Nanobody variants against EspC

The target is excreted virulence factor EspC (type VII ESX, diderm) from Micromonosporaceae.

Target sequence: MTYISTMPFGPFVAEPPVEAMRQPAAASIQRCYRWLEAASPVLPQVAALAPGLVTAVQQYAAQQYAASLHQSVAVLQTVQHLRATVPGLPAL

Starting nanobody, numbered sequentially along the chain: QLQLVESGGGLVQAGGSMRLSCAASGSIEGALMGWHRQAPGKQRELVAAILRGYTYYDDSVKGRFTISRDNTKNTVYLQMNSLKVEDTAVYYCARLGLGDEIRHYWGQGTQVTVSS

A model of the two together, with the target as the first chain:
Amino acid sequence: MTYISTMPFGPFVAEPPVEAMRQPAAASIQRCYRWLEAASPVLPQVAALAPGLVTAVQQYAAQQYAASLHQSVAVLQTVQHLRATVPGLPAL
Amino acid sequence: QLQLVESGGGLVQAGGSMRLSCAASGSIEGALMGWHRQAPGKQRELVAAILRGYTYYDDSVKGRFTISRDNTKNTVYLQMNSLKVEDTAVYYCARLGLGDEIRHYWGQGTQVTVSS
Repeated sequence: MTYISTMPFGPFVAEPPVEAMRQPAAASIQRCYRWLEAASPVLPQVAALAPGLVTAVQQYAAQQYAASLHQSVAVLQTVQHLRATVPGLPAL
Repeated sequence: QLQLVESGGGLVQAGGSMRLSCAASGSIEGALMGWHRQAPGKQRELVAAILRGYTYYDDSVKGRFTISRDNTKNTVYLQMNSLKVEDTAVYYCARLGLGDEIRHYWGQGTQVTVSS
């Protein structure tokens, strides 16, 4: 009986999906950090996003680039909400 | 290259207090700084973090640990009160790095041992 669950992203991960996620994840993390650094003097409470950023960096360091991208994009979505509701926050 | 050097660890009885220091070789102003710990046989875990006015604490240390920083001395502190045997670990200072690669920059760690 074939054990089908062993293939999609195991040790033979398809080259394009893994490599395709690395650079977007890195760029997303850097954008989060630069924004948090710029925004914290204006609204110190934005540092509440730091745990999510730390999680994304940990996932990236573990080569979990898709998870890292998902986590850092979630941080950016929260940033966009804050920018829409709090005046004076820096642009992305 | 940023260097982080932890100090202040040692042996302490349960219920006691201890203060850890992390001296950075460069400015930490505006940086996301953190303390992590690694107990024997366990993964390194984030204990506390600080970015300007924000502080974060893991649930296991809330109310007992306080992270702070002195930008003029480029130093981050972890005040640990009401210590438990479960707090025994190597404690690492870290900075979120954005240079050539995304990574945490780590110190070499300082041992904290809490005896019952």

All structures and binding outcomes here are computational estimates, and none has been measured.

1. The first design carries L32A/I102N. Binder L32, in CDR1, grazes target Y33 and L53, while I102, in CDR3, rests against target A26, I29, Q30, V57 and Y60. With both mutations, predicted binding appears greatly diminished, and no reliable pose emerges. A polar amide probably suits this largely nonpolar patch poorly, though L32A may contribute. The starting nanobody remains the baseline.

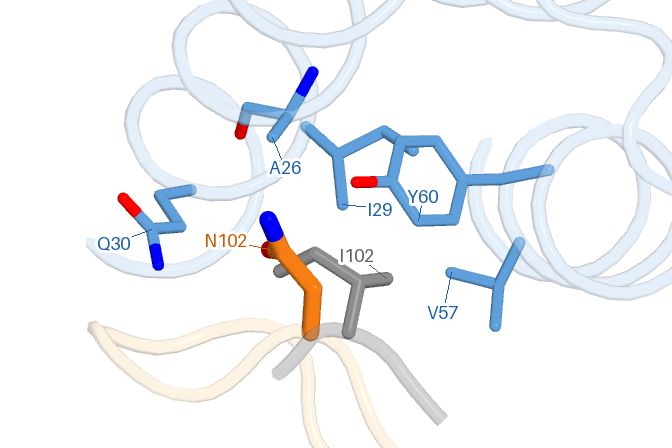
I102N overlaid on the baseline pose, with the old side chain gray, the new one orange, and target A26, I29, Q30, V57 and Y60 blue. These views use one predicted model apiece and draw its polar contacts as dashes; only those that persist from model to model count as bonds in the text.

2. G53I/Y54D alters CDR2, where G53 has no steady contact and Y54 lies against target A47. One would expect this variant to bind more weakly than the baseline. Its placement is uncertain, and either lost backbone freedom or the added charge could be responsible.

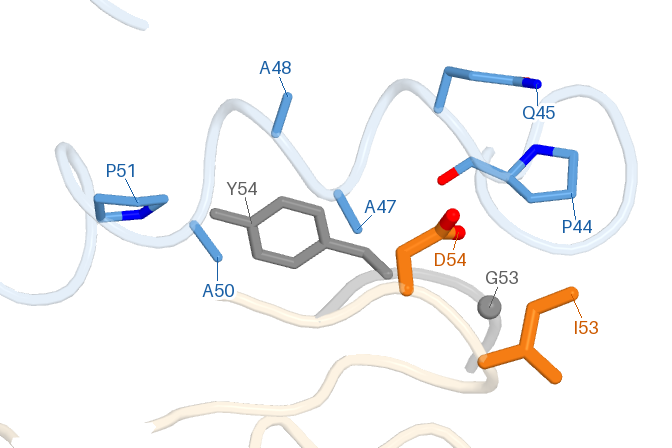
G53I/Y54D overlaid on the baseline pose near target P44, A47, A48 and P51.

3. R52M replaces a CDR2 arginine that lightly touches target E37. Judged against the baseline, it confers diminished predicted binding. No dependable pose results, but methionine plausibly forfeits an attraction to the glutamate's negative charge.

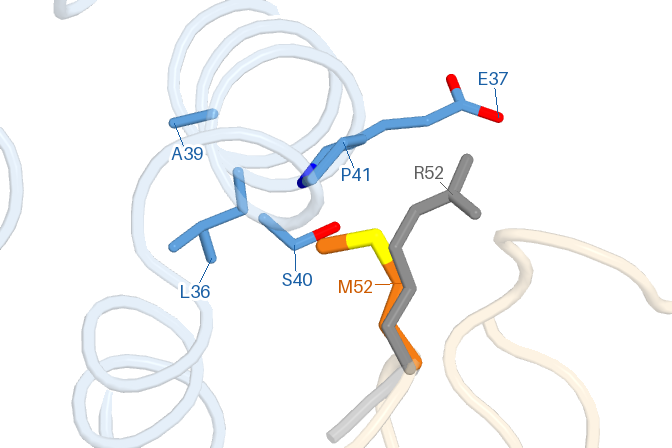
R52M overlaid on the baseline pose near target L36, E37, S40 and P41.

4. H104G removes a CDR3 side chain that lies against target V54 and V57. The computed strength of binding roughly persists, and the baseline is retained. G104 makes no steady contact, and the pose shifts: binder L32 meets target L53, while binder Y56 trades target P51 for V54 and a hydrogen bond to Q58. These gains may offset the losses, which include binder G30's backbone hydrogen bond to target Y33.

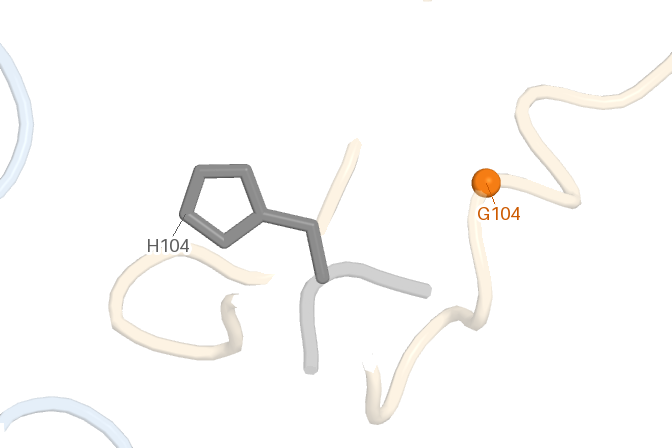
H104G, with the baseline binder overlaid on the variant's pose.

5. Y56K replaces a CDR2 tyrosine that rests on target P51. The variant is modelled as a compromised binder and cannot be placed with confidence. An aromatic face probably complements the proline ring better than a flexible, charged lysine does.

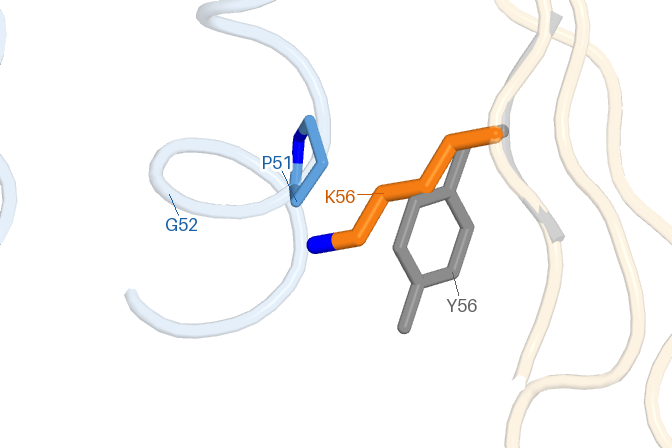
Y56K overlaid on the baseline pose beside target P51 and G52.

6. L96F enlarges a CDR3 residue nestled among target Y33, L53 and V57. The variant is predicted to lose affinity. Its pose is unresolved, but the rigid ring may be too bulky for the space leucine fills.

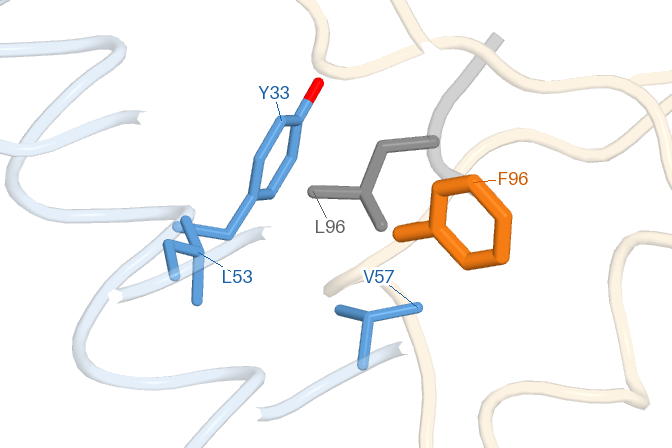
L96F with target Y33, L53 and V57.

7. R103Q neutralizes a CDR3 arginine that only brushes target V57. In its presence, modelled binding appears diminished. There is no trustworthy pose, and so marginal an original contact does not explain the loss.

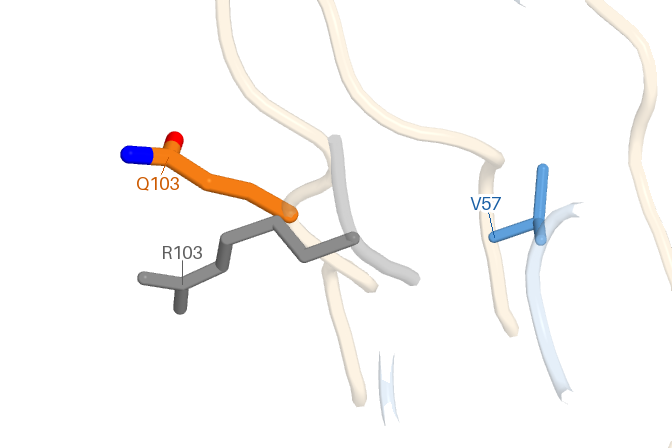
R103Q overlaid on the baseline pose beside target V57.

8. H104L replaces the histidine lying against target V54 and V57. One would expect this variant to bind far more tightly, and it becomes the baseline. L104 settles against target Q58, while binder I102 loses touch with target Q30. Leucine may be cheaper to bury than the polar imidazole, although the contacts alone hardly account for so large a gain.

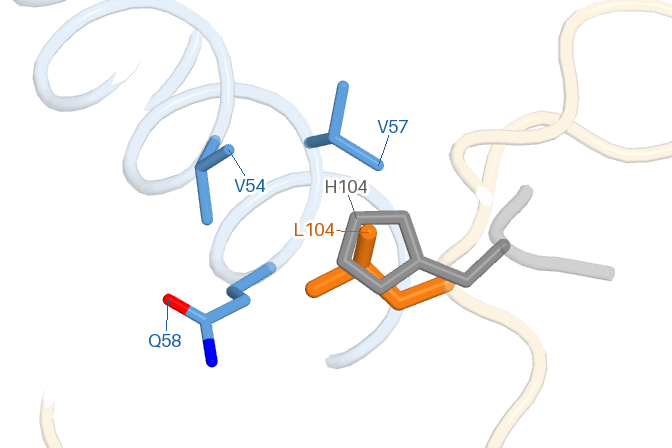
H104L with target V54, V57 and Q58.

9. I102R introduces a charge where isoleucine contacts target A26, I29, V57 and Y60. Judged against the new baseline, it confers greatly diminished predicted binding. R102 finds no steady partner, the pose shifts, and binder G30 loses its hydrogen bond to target Y33. The patch apparently needs a nonpolar occupant, consistent with design 1.

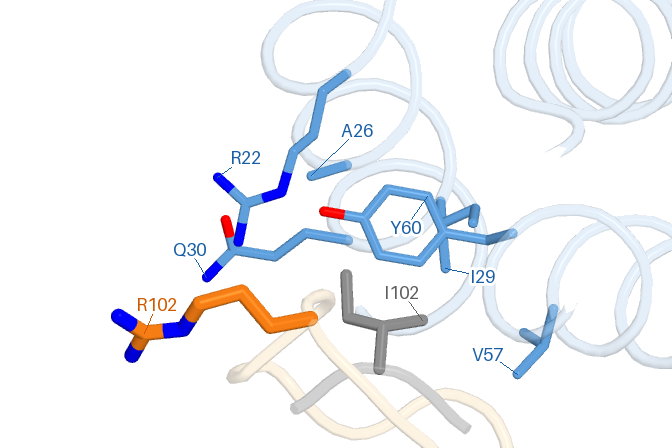
I102R with target R22, A26, I29, V57 and Y60.

10. L96N/L104S replaces two leucines, the first touching target Y33, L53 and V57, the second target Q58. The computed strength of binding shrinks. N96 retains V57 and forms a hydrogen bond to Q58, while S104 only skims target Q58 and A61. The new bond seemingly cannot repay the nonpolar packing lost across the pair.

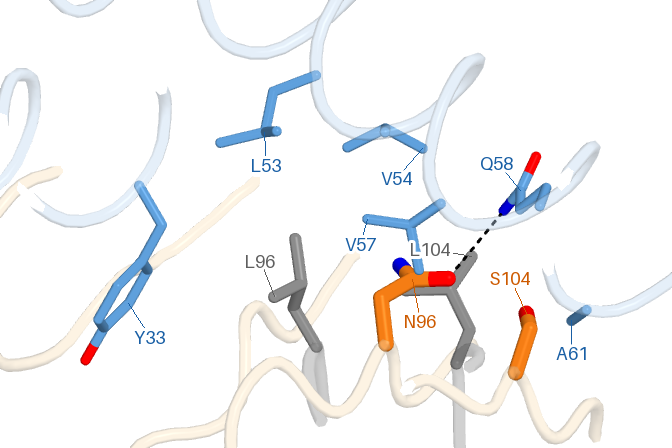
L96N/L104S with target Y33, L53, V57, Q58 and A61.

11. R52G/L96A truncates R52, which in this baseline forms a salt bridge with target E37, and L96, which contacts target Y33, L53 and V57. The variant is modelled as a severely compromised binder, without a reliable pose. Losing both the charge pair and the hydrophobic packing is the likely cause, though their shares cannot be separated.

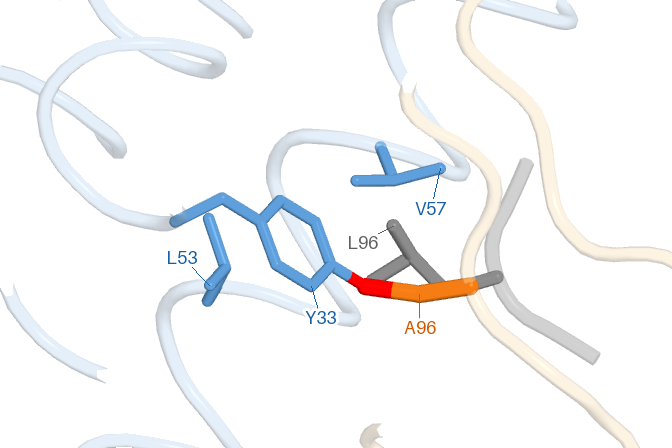
L96A with target Y33, L53 and V57.

12. L98V/G99F alters CDR3, where L98 leans on target Y33 and G99 has no consistent partner. The variant is predicted to gain affinity and becomes the baseline. V98 contacts target I29 and Y33, and its backbone forms a hydrogen bond to target Q30. F99 covers target Q30, Y33 and R34. The broader contact surface probably helps, but neither mutation can be credited alone.

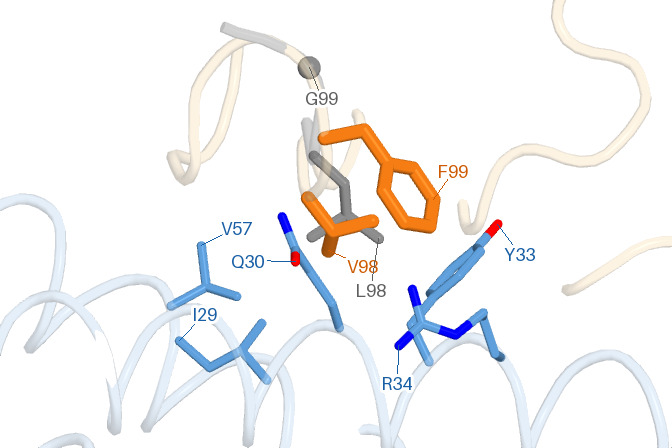
L98V/G99F with target I29, Q30, Y33 and R34.

13. Y56W enlarges the ring that now lies on target A47, A48 and P51. In its presence, predicted binding appears essentially unaffected, and the baseline keeps tyrosine. W56 touches the same residues, while binder L46 and L104 pick up target V54. Either aromatic ring seems adequate for this nonpolar surface, unlike the lysine of design 5.

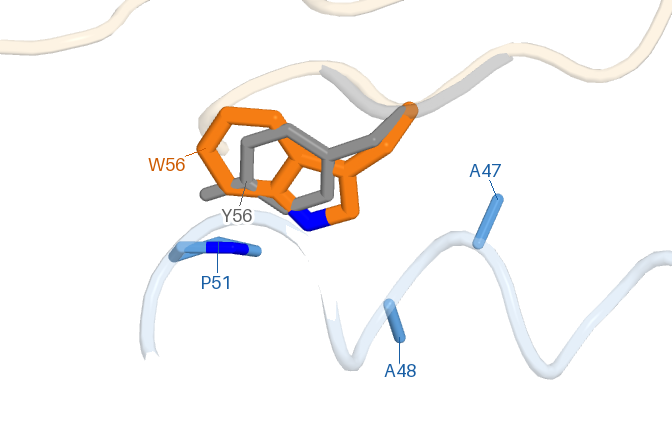
Y56W with target A47, A48 and P51.

14. Y54G removes a ring that now contacts target S40, P41 and P44. One would expect this variant to bind more tightly, and it becomes the baseline. G54 scarcely reaches the target, but binder L51 gains target S40 and A47, and binder R52 gains target P41. Binder L51 and L96 release target E37 and Y33, respectively. Removing the side chain may let CDR2 settle closer, which the isoleucine and aspartate of design 2 may have prevented.

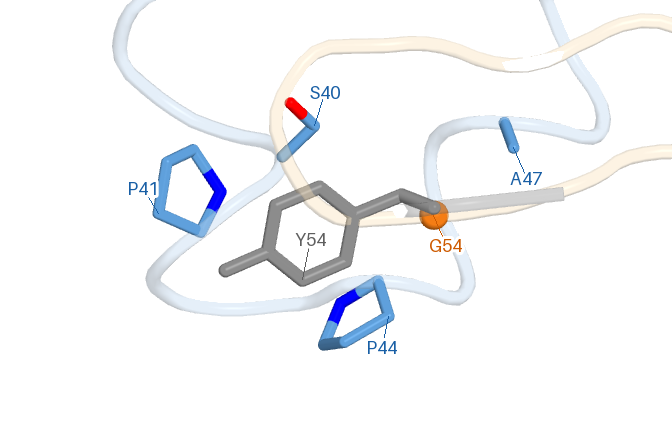
Y54G with target S40, P41, P44 and A47.

15. I102V/L104I makes conservative changes at I102, which touches target A26, I29, V57 and Y60, and L104, which touches target Q58. Judged against the baseline, the pair confers no clear change in predicted binding and is not carried forward. V102 keeps the same partners, and I104 adds target V57. The backbone hydrogen bond to target Y33 passes from binder G30 to L32. Similar aliphatic shapes seem interchangeable here.

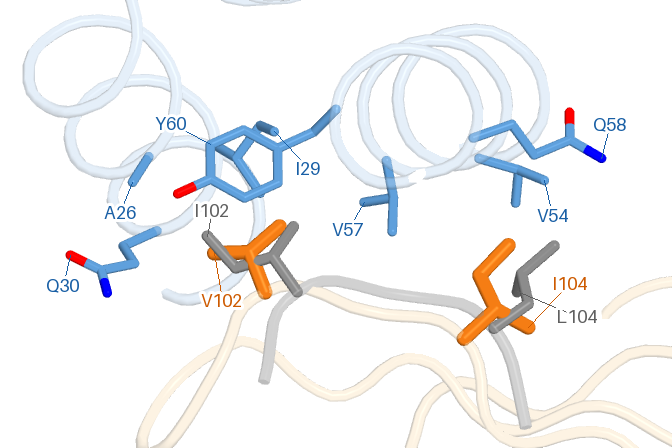
I102V/L104I with target A26, I29, V57, Q58 and Y60.

16. I102V alone shortens the side chain facing target A26, I29, V57 and Y60. The computed strength of binding roughly persists, and the baseline stands. V102 gives up A26 but holds the others, suggesting that nonpolar character matters more than full reach.

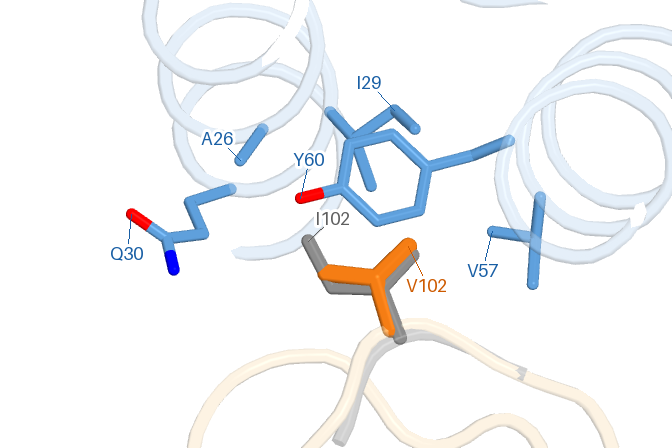
I102V with target A26, I29, Q30, V57 and Y60.

Design 14 ranks highest overall. It carries Y54G/L98V/G99F/L104 in place of the starting residues, the last from H104L, has a confidently modelled interface, and is predicted to bind far better than the starting nanobody.

Final sequence: QLQLVESGGGLVQAGGSMRLSCAASGSIEGALMGWHRQAPGKQRELVAAILRGGTYYDDSVKGRFTISRDNTKNTVYLQMNSLKVEDTAVYYCARLGVFDEIRLYWGQGTQVTVSS

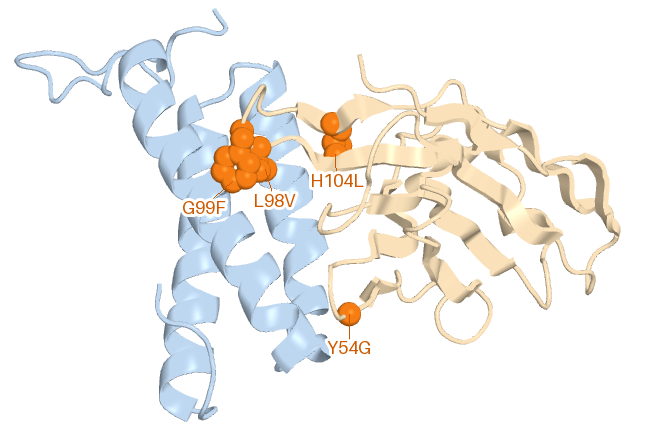
The final complex, with the target pale blue, the binder pale orange and the side chains that differ from the start as orange spheres.

The predictions favor a hydrophobic CDR3 laid across the helical surface formed by target I29, Y33, L53, V57 and Y60. On the binder, this means leucine at 96, isoleucine or valine at 102, and leucine at 104, where isoleucine is also tolerated alongside V102. Binder V98 and F99 together extend coverage over target Q30 and R34. In CDR2, the predictions favor arginine at 52 opposite target E37, glycine at 54, and an aromatic ring at 56 over target A47 and P51. They disfavor polar or charged residues at the hydrophobic CDR3 positions, phenylalanine at 96, lysine at 56, and loss of the arginine at 52 or, for reasons the contacts leave open, at 103.